Designing a nanobody against a bacterial glutaredoxin

The target is a bacterial glutaredoxin, a member of a family of small thiol-disulfide redox proteins. The site spans a helix rich in lysines and aromatic residues, an exposed β-strand, and the neighboring loops and helix.

Target sequence: MTDKVIIYTSPGCPDCAAVKNWLKKNNIQYTEIDITANSNADEAYKKFGVRIAPITVIDDKFFYGTFKDQKPNLEKIFKKS

Starting nanobody (VHH) sequence: QVQLVESGGGLVQAGGSLRLSCAASGFLDNILKMAWYRQAPGKEREWVAAILLPEGSTRYADSVKGRFTISRDNAKNTVYLQMNSLKPEDTAVYYCNVVQERGPSYAEFYWGQGTQVTVSA

Folding the sequences together gives this model.
């Protein structure tokens, strides 16, 4: 199931903007969570073992690191189906 | 793929103890986190405890600190949750969760089917 996408972002993050731009260009809807707000960084660490944005979550998969790191994985998910 | 099977749930009186087990099998390389979650009726699944790998550090939700202990047996690929001083509020289906790195900057969640824990007053 690939119809629910969540992205953890931080303000002023160029890689976060790049991931969001890629999702928009490919007509993929997403929910954005500001990782710097509330306890979101701590919750991300508990959930993923990673707390540095961007973190892109799709069903039971997640991608992390720079946009360059994430792009091949995003393409596998969305361009294959 | 990783397969997870929970066991050890049951009915117990408040103040009692249970030990949950989660047997992991399949391709188990590059595990980043092993964890327990729980879901009470009508509520969202919530995180309970985790072991962060490779360091092996543990983390607990505030509601279970001092009462629950997460541990693992690397030789048997099993993660445990020792639950002491159980309360009716701990009643839930308990799920084992594993996070596995599948490639550079890419990871997957795996879940078991769950084991019921019921704590009576």
């Amino acid at each position: 199931m690939t119809d629910k996408v969540i992205i953890y972002t931080s303000p002023g993050c160029p890689d976060c903007a790049a991931v969001k731009n890629w999702l928009k260009k490919n007509n993929i809807q997403y929910t954005e969570i500001d990782i710097t707000a509330n306890s979101n960084a701590d919750e991300a660490y508990k959930k993923f073992g990673v707390r540095i944005a961007p973190i892109t979550v799709i069903d039971d998969k997640f991608f992390y690191g720079t946009f360059k790191d994430q792009k091949p994985n995003l393409e596998k998910i969305f361009k294959k189906s | 793929q990783v397969q997870l099977v929970e066991s050890g749930g049951g009915l117990v009186q408040a103040g009692g103890s249970l030990r949950l087990s989660c047997a992991a099998s399949g391709f188990l390389d590059n595990i980043l986190k092993m964890a327990w979650y729980r879901q009470a009726p009508g509520k969202e699944r919530e995180w309970v405890a985790a072991i962060l790998l490779p360091e092996g550090s543990t983390r607990y939700a505030d509601s279970v600190k001092g009462r629950f202990t997460i541990s693992r047996d690397n030789a048997k690929n099993t993660v445990y949750l020792q639950m002491n001083s159980l309360k009716p509020e701990d009643t839930a289906v308990y799920y084992c969760n594993v996070v596995q790195e599948r490639g550079p900057s890419y990871a997957e969640f795996y879940w078991g089917q769950g084991t019921q824990v019921t704590v009576s007053a």

All structures and outcomes here are model predictions, not experimental results. Residues are numbered sequentially along each chain, not by an antibody scheme. Each round edits the parent sequence, meaning the best design so far, and is compared with it.

At the start, the binder's CDR3 runs along the target strand, with S105, A107 and F109 hydrogen bonding backbone to backbone with target Y64, F62 and D60. Binder K33, W47 and L52 meet the helix at target Y45, K46 and K47.

Modeling suggests that, upon P54A in CDR2, the binder gains affinity for the target. Neither residue makes a steady target contact, but neighboring binder E55 now packs against target Y45. Removing the rigid proline may let the loop settle closer to the helix. The edit is kept.

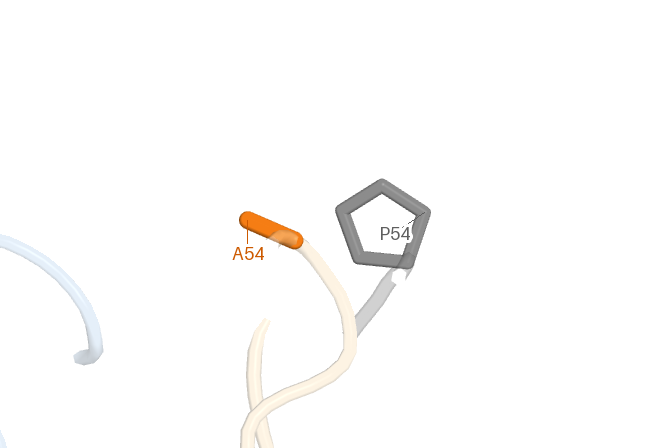
P54A, with the old binder laid onto the new pose and no target residue near enough to draw; close-ups show old side chains in gray, new ones in orange and target residues in blue. In every panel, a dashed line is a polar contact in that particular model; the text counts only contacts that most of the models share.

Against the parent sequence, G103S in CDR3 is predicted to leave the nanobody a better binder. Neither glycine nor serine holds a contact with the target, so the contacts do not explain the gain, though serine may restrict a flexible loop. G103S is carried forward.

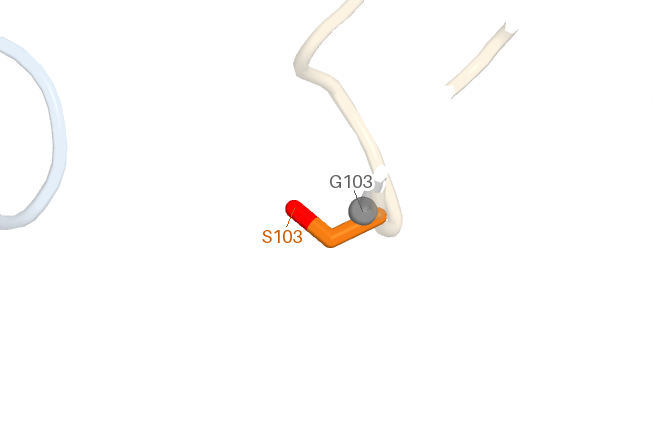
G103S, with no target residue close enough to be drawn.

For mutant F109Y in CDR3, predicted target binding is greatly diminished. The parent's phenylalanine lies against target K47, F48, D60 and F62, whereas the variant cannot be placed reliably on the target. Tyrosine adds only a hydroxyl, which suggests that this partly aromatic pocket lacks room for a longer ring with a polar tip.

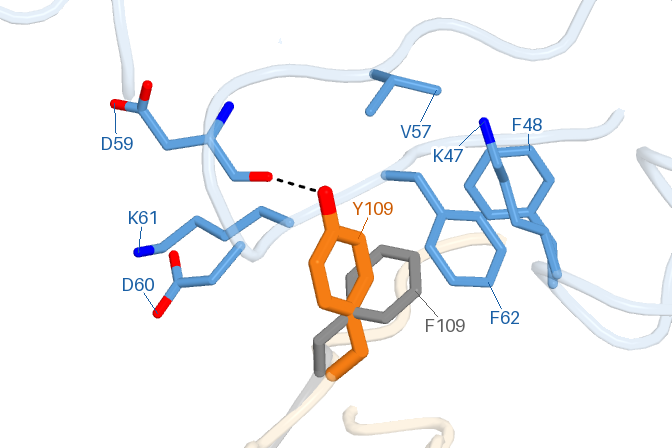
F109Y among target K47, F48, D60 and F62.

If E101D, Y106D and E108N are introduced in CDR3, the predicted verdict for binding is severe impairment. In the parent, E101 hydrogen bonds to and rests on target Y64, Y106 lies against target K61, F63 and N73, and E108 leans on K61. The variant has no dependable binding mode. All three replacements are shorter and may fall short of these partners, but their effects cannot be separated.

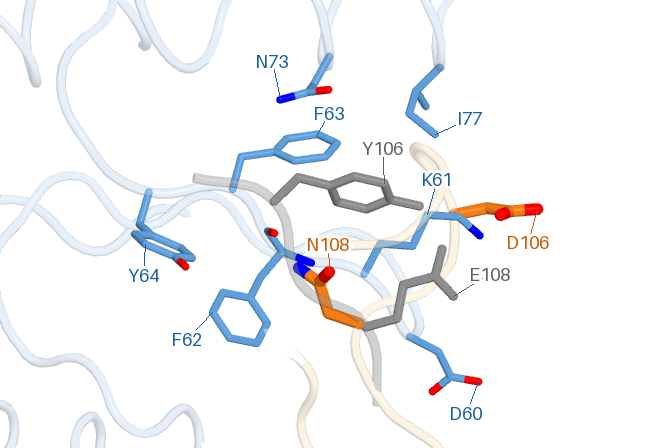
Y106D and E108N near target K61, F63 and N73, with the variant laid onto the earlier design's pose.

R59V in CDR2 is predicted to be unfavorable for binding. The arginine forms a salt bridge with target D42, although it also sits near the like charge of target R51. Valine only grazes target K46. Losing the arginine's reach and charge pairing apparently costs more than relieving the repulsion returns.

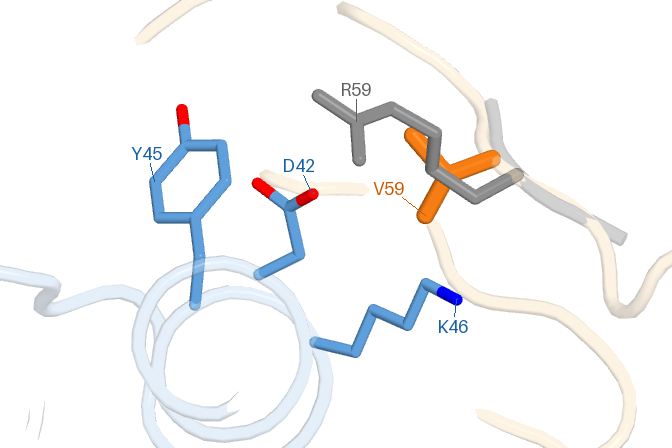
R59V beside target D42, Y45 and K46.

Modeling suggests that, upon E101P, the binder roughly retains its affinity. Proline gives up the hydrogen bond and nearly all contact with target Y64, while binder S105 picks up contact with target D69. The hydrogen bond thus seems dispensable, or its loss is offset. The parent sequence keeps E101.

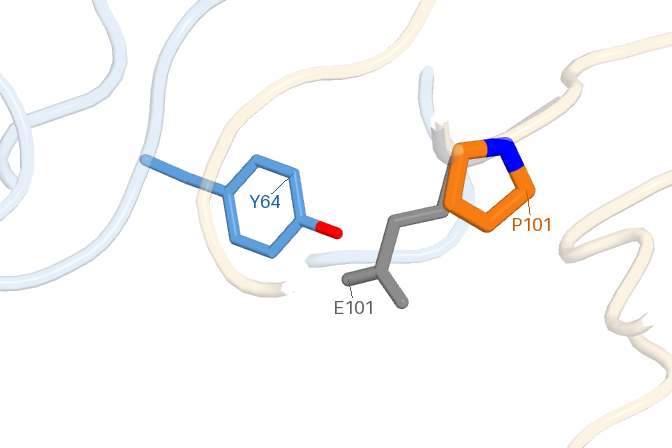
E101P next to target Y64.

Against the parent sequence, L52I, E55D and E108Y together are predicted to make a poorer binder. I52 keeps contact with target Y45 and adds G49, and Y108 rests on target K61 as the glutamate did. D55 still hydrogen bonds to and touches Y45 but loses the salt bridge to target R51. New contacts from binder R59 to target K46 and binder F109 to target K61 do not compensate. The shorter acid is a plausible cause, though it is not tested alone.

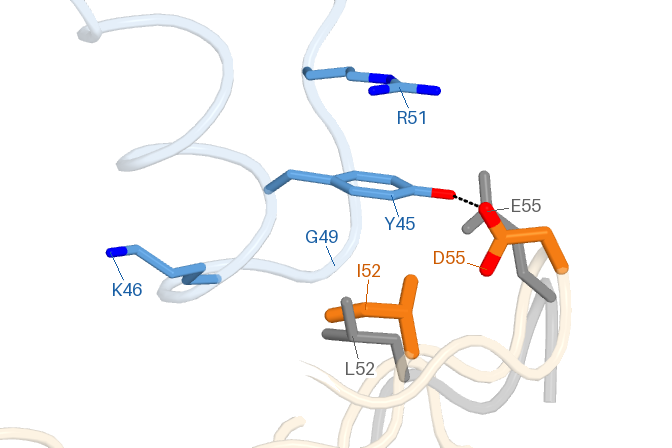
L52I and E55D near target Y45, G49 and R51.

For mutant E108P, modeled target binding is sharply diminished. The glutamate lies against target K61, and with proline no convincing complex emerges. Position 108 sits between two residues that pair with the target backbone, so proline, with its restricted geometry and missing amide hydrogen, probably distorts that stretch.

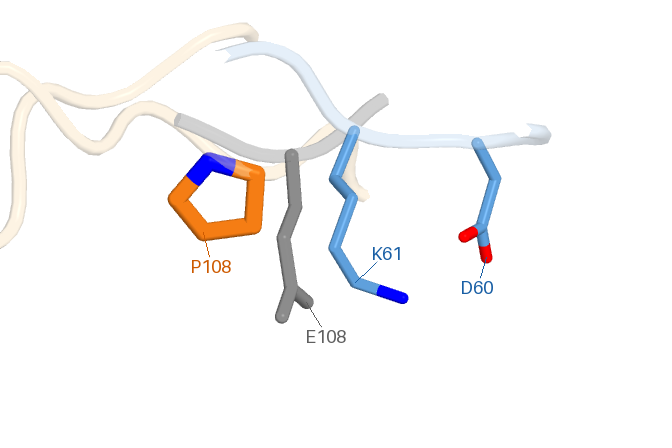
E108P beside target D60 and K61.

If K33A in CDR1 and Y106E in CDR3 are introduced, the computed verdict for binding is major impairment. The parent's K33 packs on target K47 and hydrogen bonds to the backbone of K46 and K47, which alanine's side chain cannot do. Glutamate replaces the ring that covers target K61, F63 and N73. The variant finds no reliable placement, and either edit could be responsible.

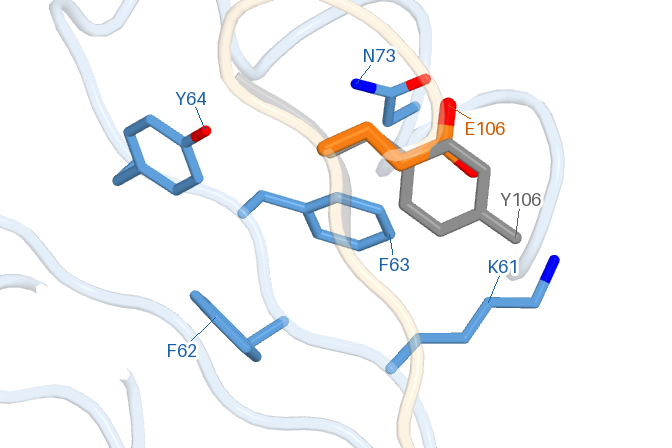
Y106E near target K61, F63 and N73.

F109E is predicted to be unfavorable for binding. Glutamate keeps the backbone hydrogen bond and contact with target D60 and forms a salt bridge with target K47, but it loses target F48 and F62. A charge pair seems a poor exchange for packing against these rings.

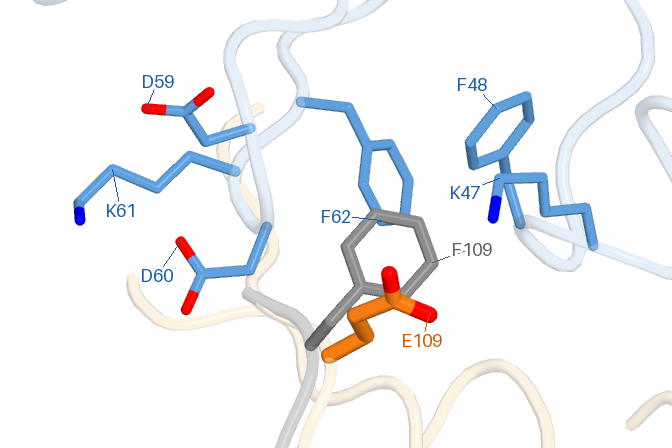
F109E among target K47, F48, D60 and F62.

Modeling suggests that, upon K33R and T58L, the binder gains affinity. Arginine preserves the lysine's backbone hydrogen bonds to target K46 and K47 and extends its packing from K47 to F48. Position 58, in CDR2, has no steady target contact before or after. The added packing may help, but the gain belongs to the pair, and both edits enter the parent sequence.

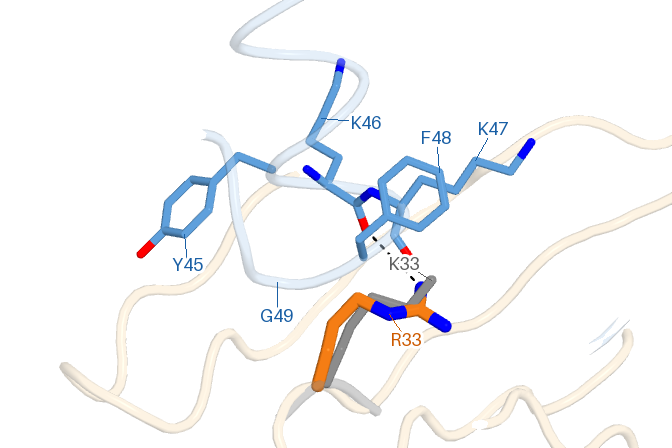
K33R beside target K46, K47 and F48.

Against the parent sequence, A107G is predicted to leave the nanobody a weaker binder. The backbone hydrogen bond to target F62 survives, but the packing against that residue goes, and a new salt bridge from binder E108 to target K61 does not make up for it. The methyl group probably matters, and glycine may also loosen the strand.

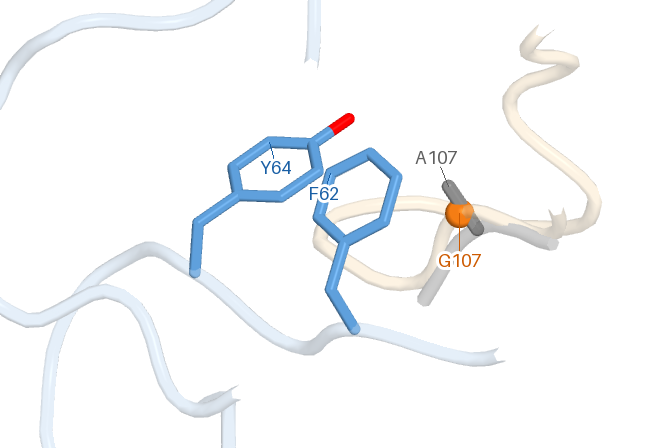
A107G near target F62 and Y64.

For mutant R59F with E108R, predicted target binding is diminished. F59 trades the salt bridge with target D42 for packing on target Y45 and K46. R108 pairs with target D60 but brings positive charge close to target K61, which it still touches. Either change could carry the cost, though the result agrees with R59V in favoring arginine at 59.

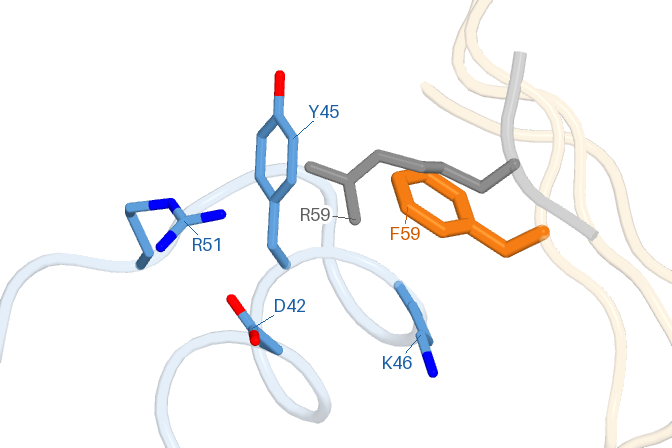
R59F near target D42, Y45, K46 and R51.

If F109H is introduced, the predicted verdict for binding is impairment. Histidine keeps the backbone hydrogen bond to target D60 and packs on D60 and F62, but no longer reaches target K47 or F48. The smaller, more polar ring appears to fill the pocket incompletely.

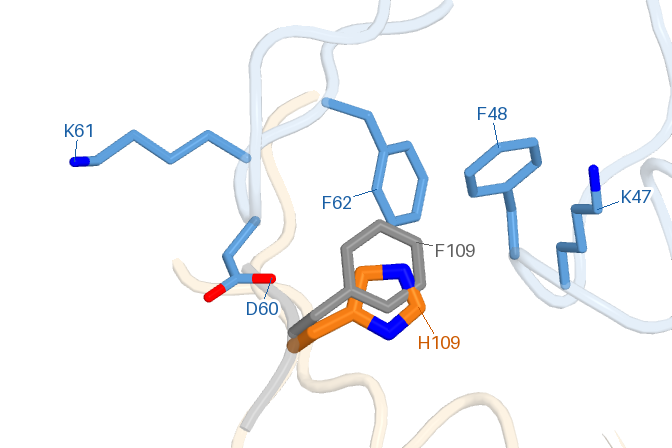
F109H among target K47, F48, D60 and F62.

The combination of L32M, R33K and L52F is predicted to be favorable for binding. In CDR1, M32 rests on target Y64 as leucine did, and the restored K33 keeps the backbone hydrogen bonds to target K46 and K47 without the arginine's packing. F52 extends from target Y45, the leucine's partner, to K46 and G49. This wider cover of the helix is an attractive explanation, but no variant isolates it. All three edits are kept.

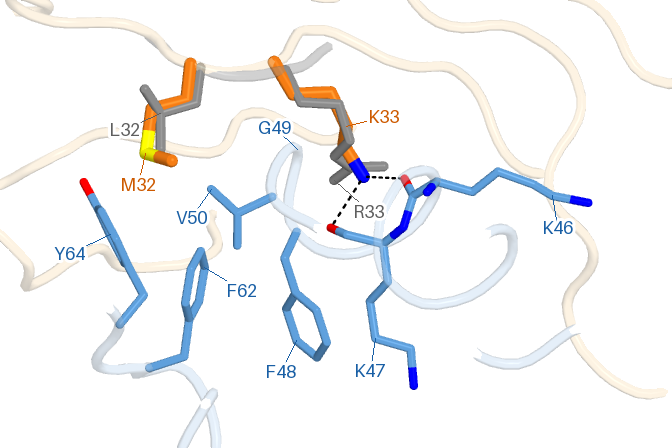
R33K and L32M near target K46, K47, F48 and Y64.

Modeling suggests that, upon Y106T and E108R, the binder loses much of its affinity. Threonine touches target F63 and hydrogen bonds to N73 but gives up K61. R108 again pairs with target D60 while sitting near the like charge of K61, and binder S105 gains packing on target Y64. E108R does less harm alongside R59F, which points to the lost tyrosine, although the backgrounds differ.

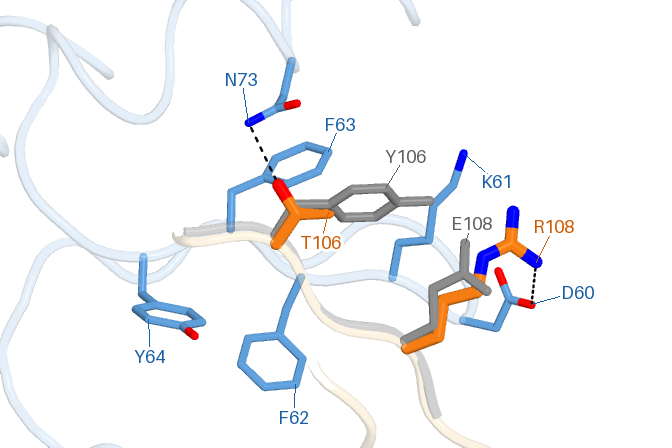
Y106T and E108R near target D60, K61, F63 and N73.

Against the parent sequence, E101Y is predicted to make a much poorer binder. Tyrosine loses the hydrogen bond to target Y64 and hardly meets it. Binder M32 also loses Y64, binder S105 trades a hydrogen bond to the Y64 backbone for one to target D69, and binder F109 loses target K47. Since proline is tolerated here, the likelier problem is a bulky ring displacing its neighbors.

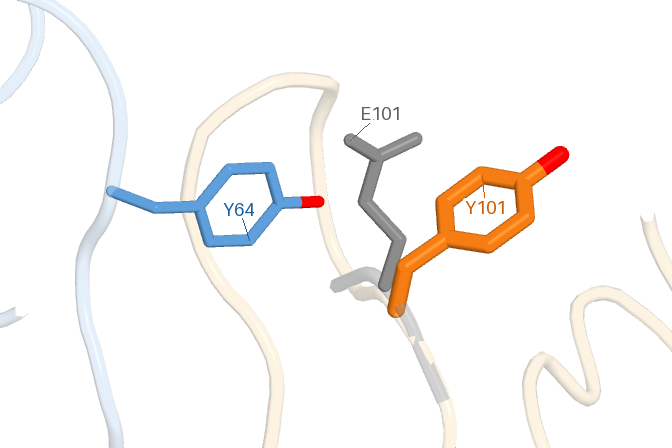
E101Y next to target Y64.

For mutant F52N, Y106E and F109H, computed target binding is greatly diminished, and no trustworthy complex is obtained. The parent's F52 covers target Y45, K46 and G49, Y106 covers K61, F63 and N73, and F109 covers K47, F48, D60 and F62. Smaller polar residues at all three probably remove too much packing, though their shares are unknown.

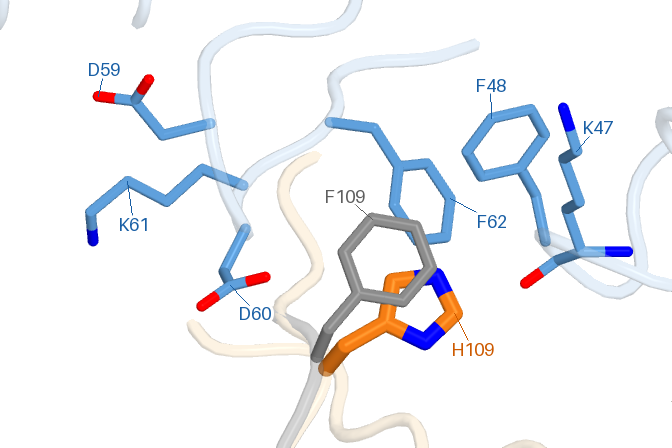
F109H near target K47, F48, D60 and F62.

The best design overall carries L32M, L52F, P54A, T58L and G103S. It is predicted to bind far better than the starting nanobody, and its interface is modeled with confidence.

Final sequence: QVQLVESGGGLVQAGGSLRLSCAASGFLDNIMKMAWYRQAPGKEREWVAAIFLAEGSLRYADSVKGRFTISRDNAKNTVYLQMNSLKPEDTAVYYCNVVQERSPSYAEFYWGQGTQVTVSA

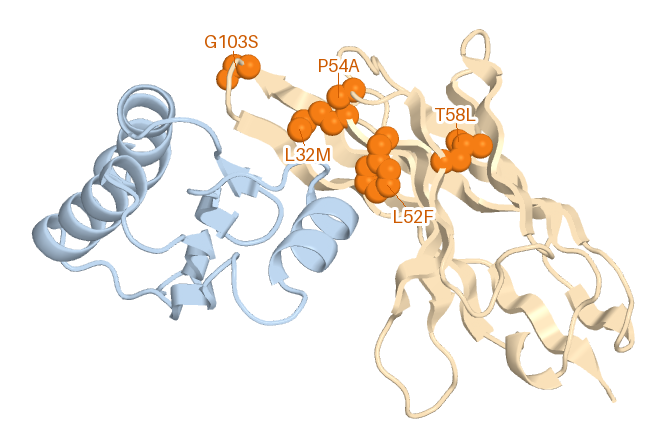
The final complex, with the target in pale blue, the binder in pale orange and side chains that differ from the start as orange spheres.

The predictions favor a binder whose CDR3 pairs with the target backbone through positions 105, 107 and 109. They favor phenylalanine at 109 against target F48 and F62, and alanine over glycine at 107. Tyrosine at 106, across target K61, F63 and N73, also looks important, although it is only ever changed alongside other positions.

On the target helix, the favored designs have lysine or arginine at 33 to bond with the backbone of K46 and K47, W47 against K46, and a hydrophobic residue at 52 over Y45, with phenylalanine in the best design. They also keep binder E55 and R59, which pair with target R51 and D42 in earlier models and rest against Y45 in the final one. Alanine at 54 and serine at 103 help without steady contacts of their own.

The predictions argue against proline at 108, a bulky ring at 101, tyrosine, histidine or glutamate at 109, and exchanging the interface's aromatic side chains for small or charged ones, even where a new salt bridge or hydrogen bond forms.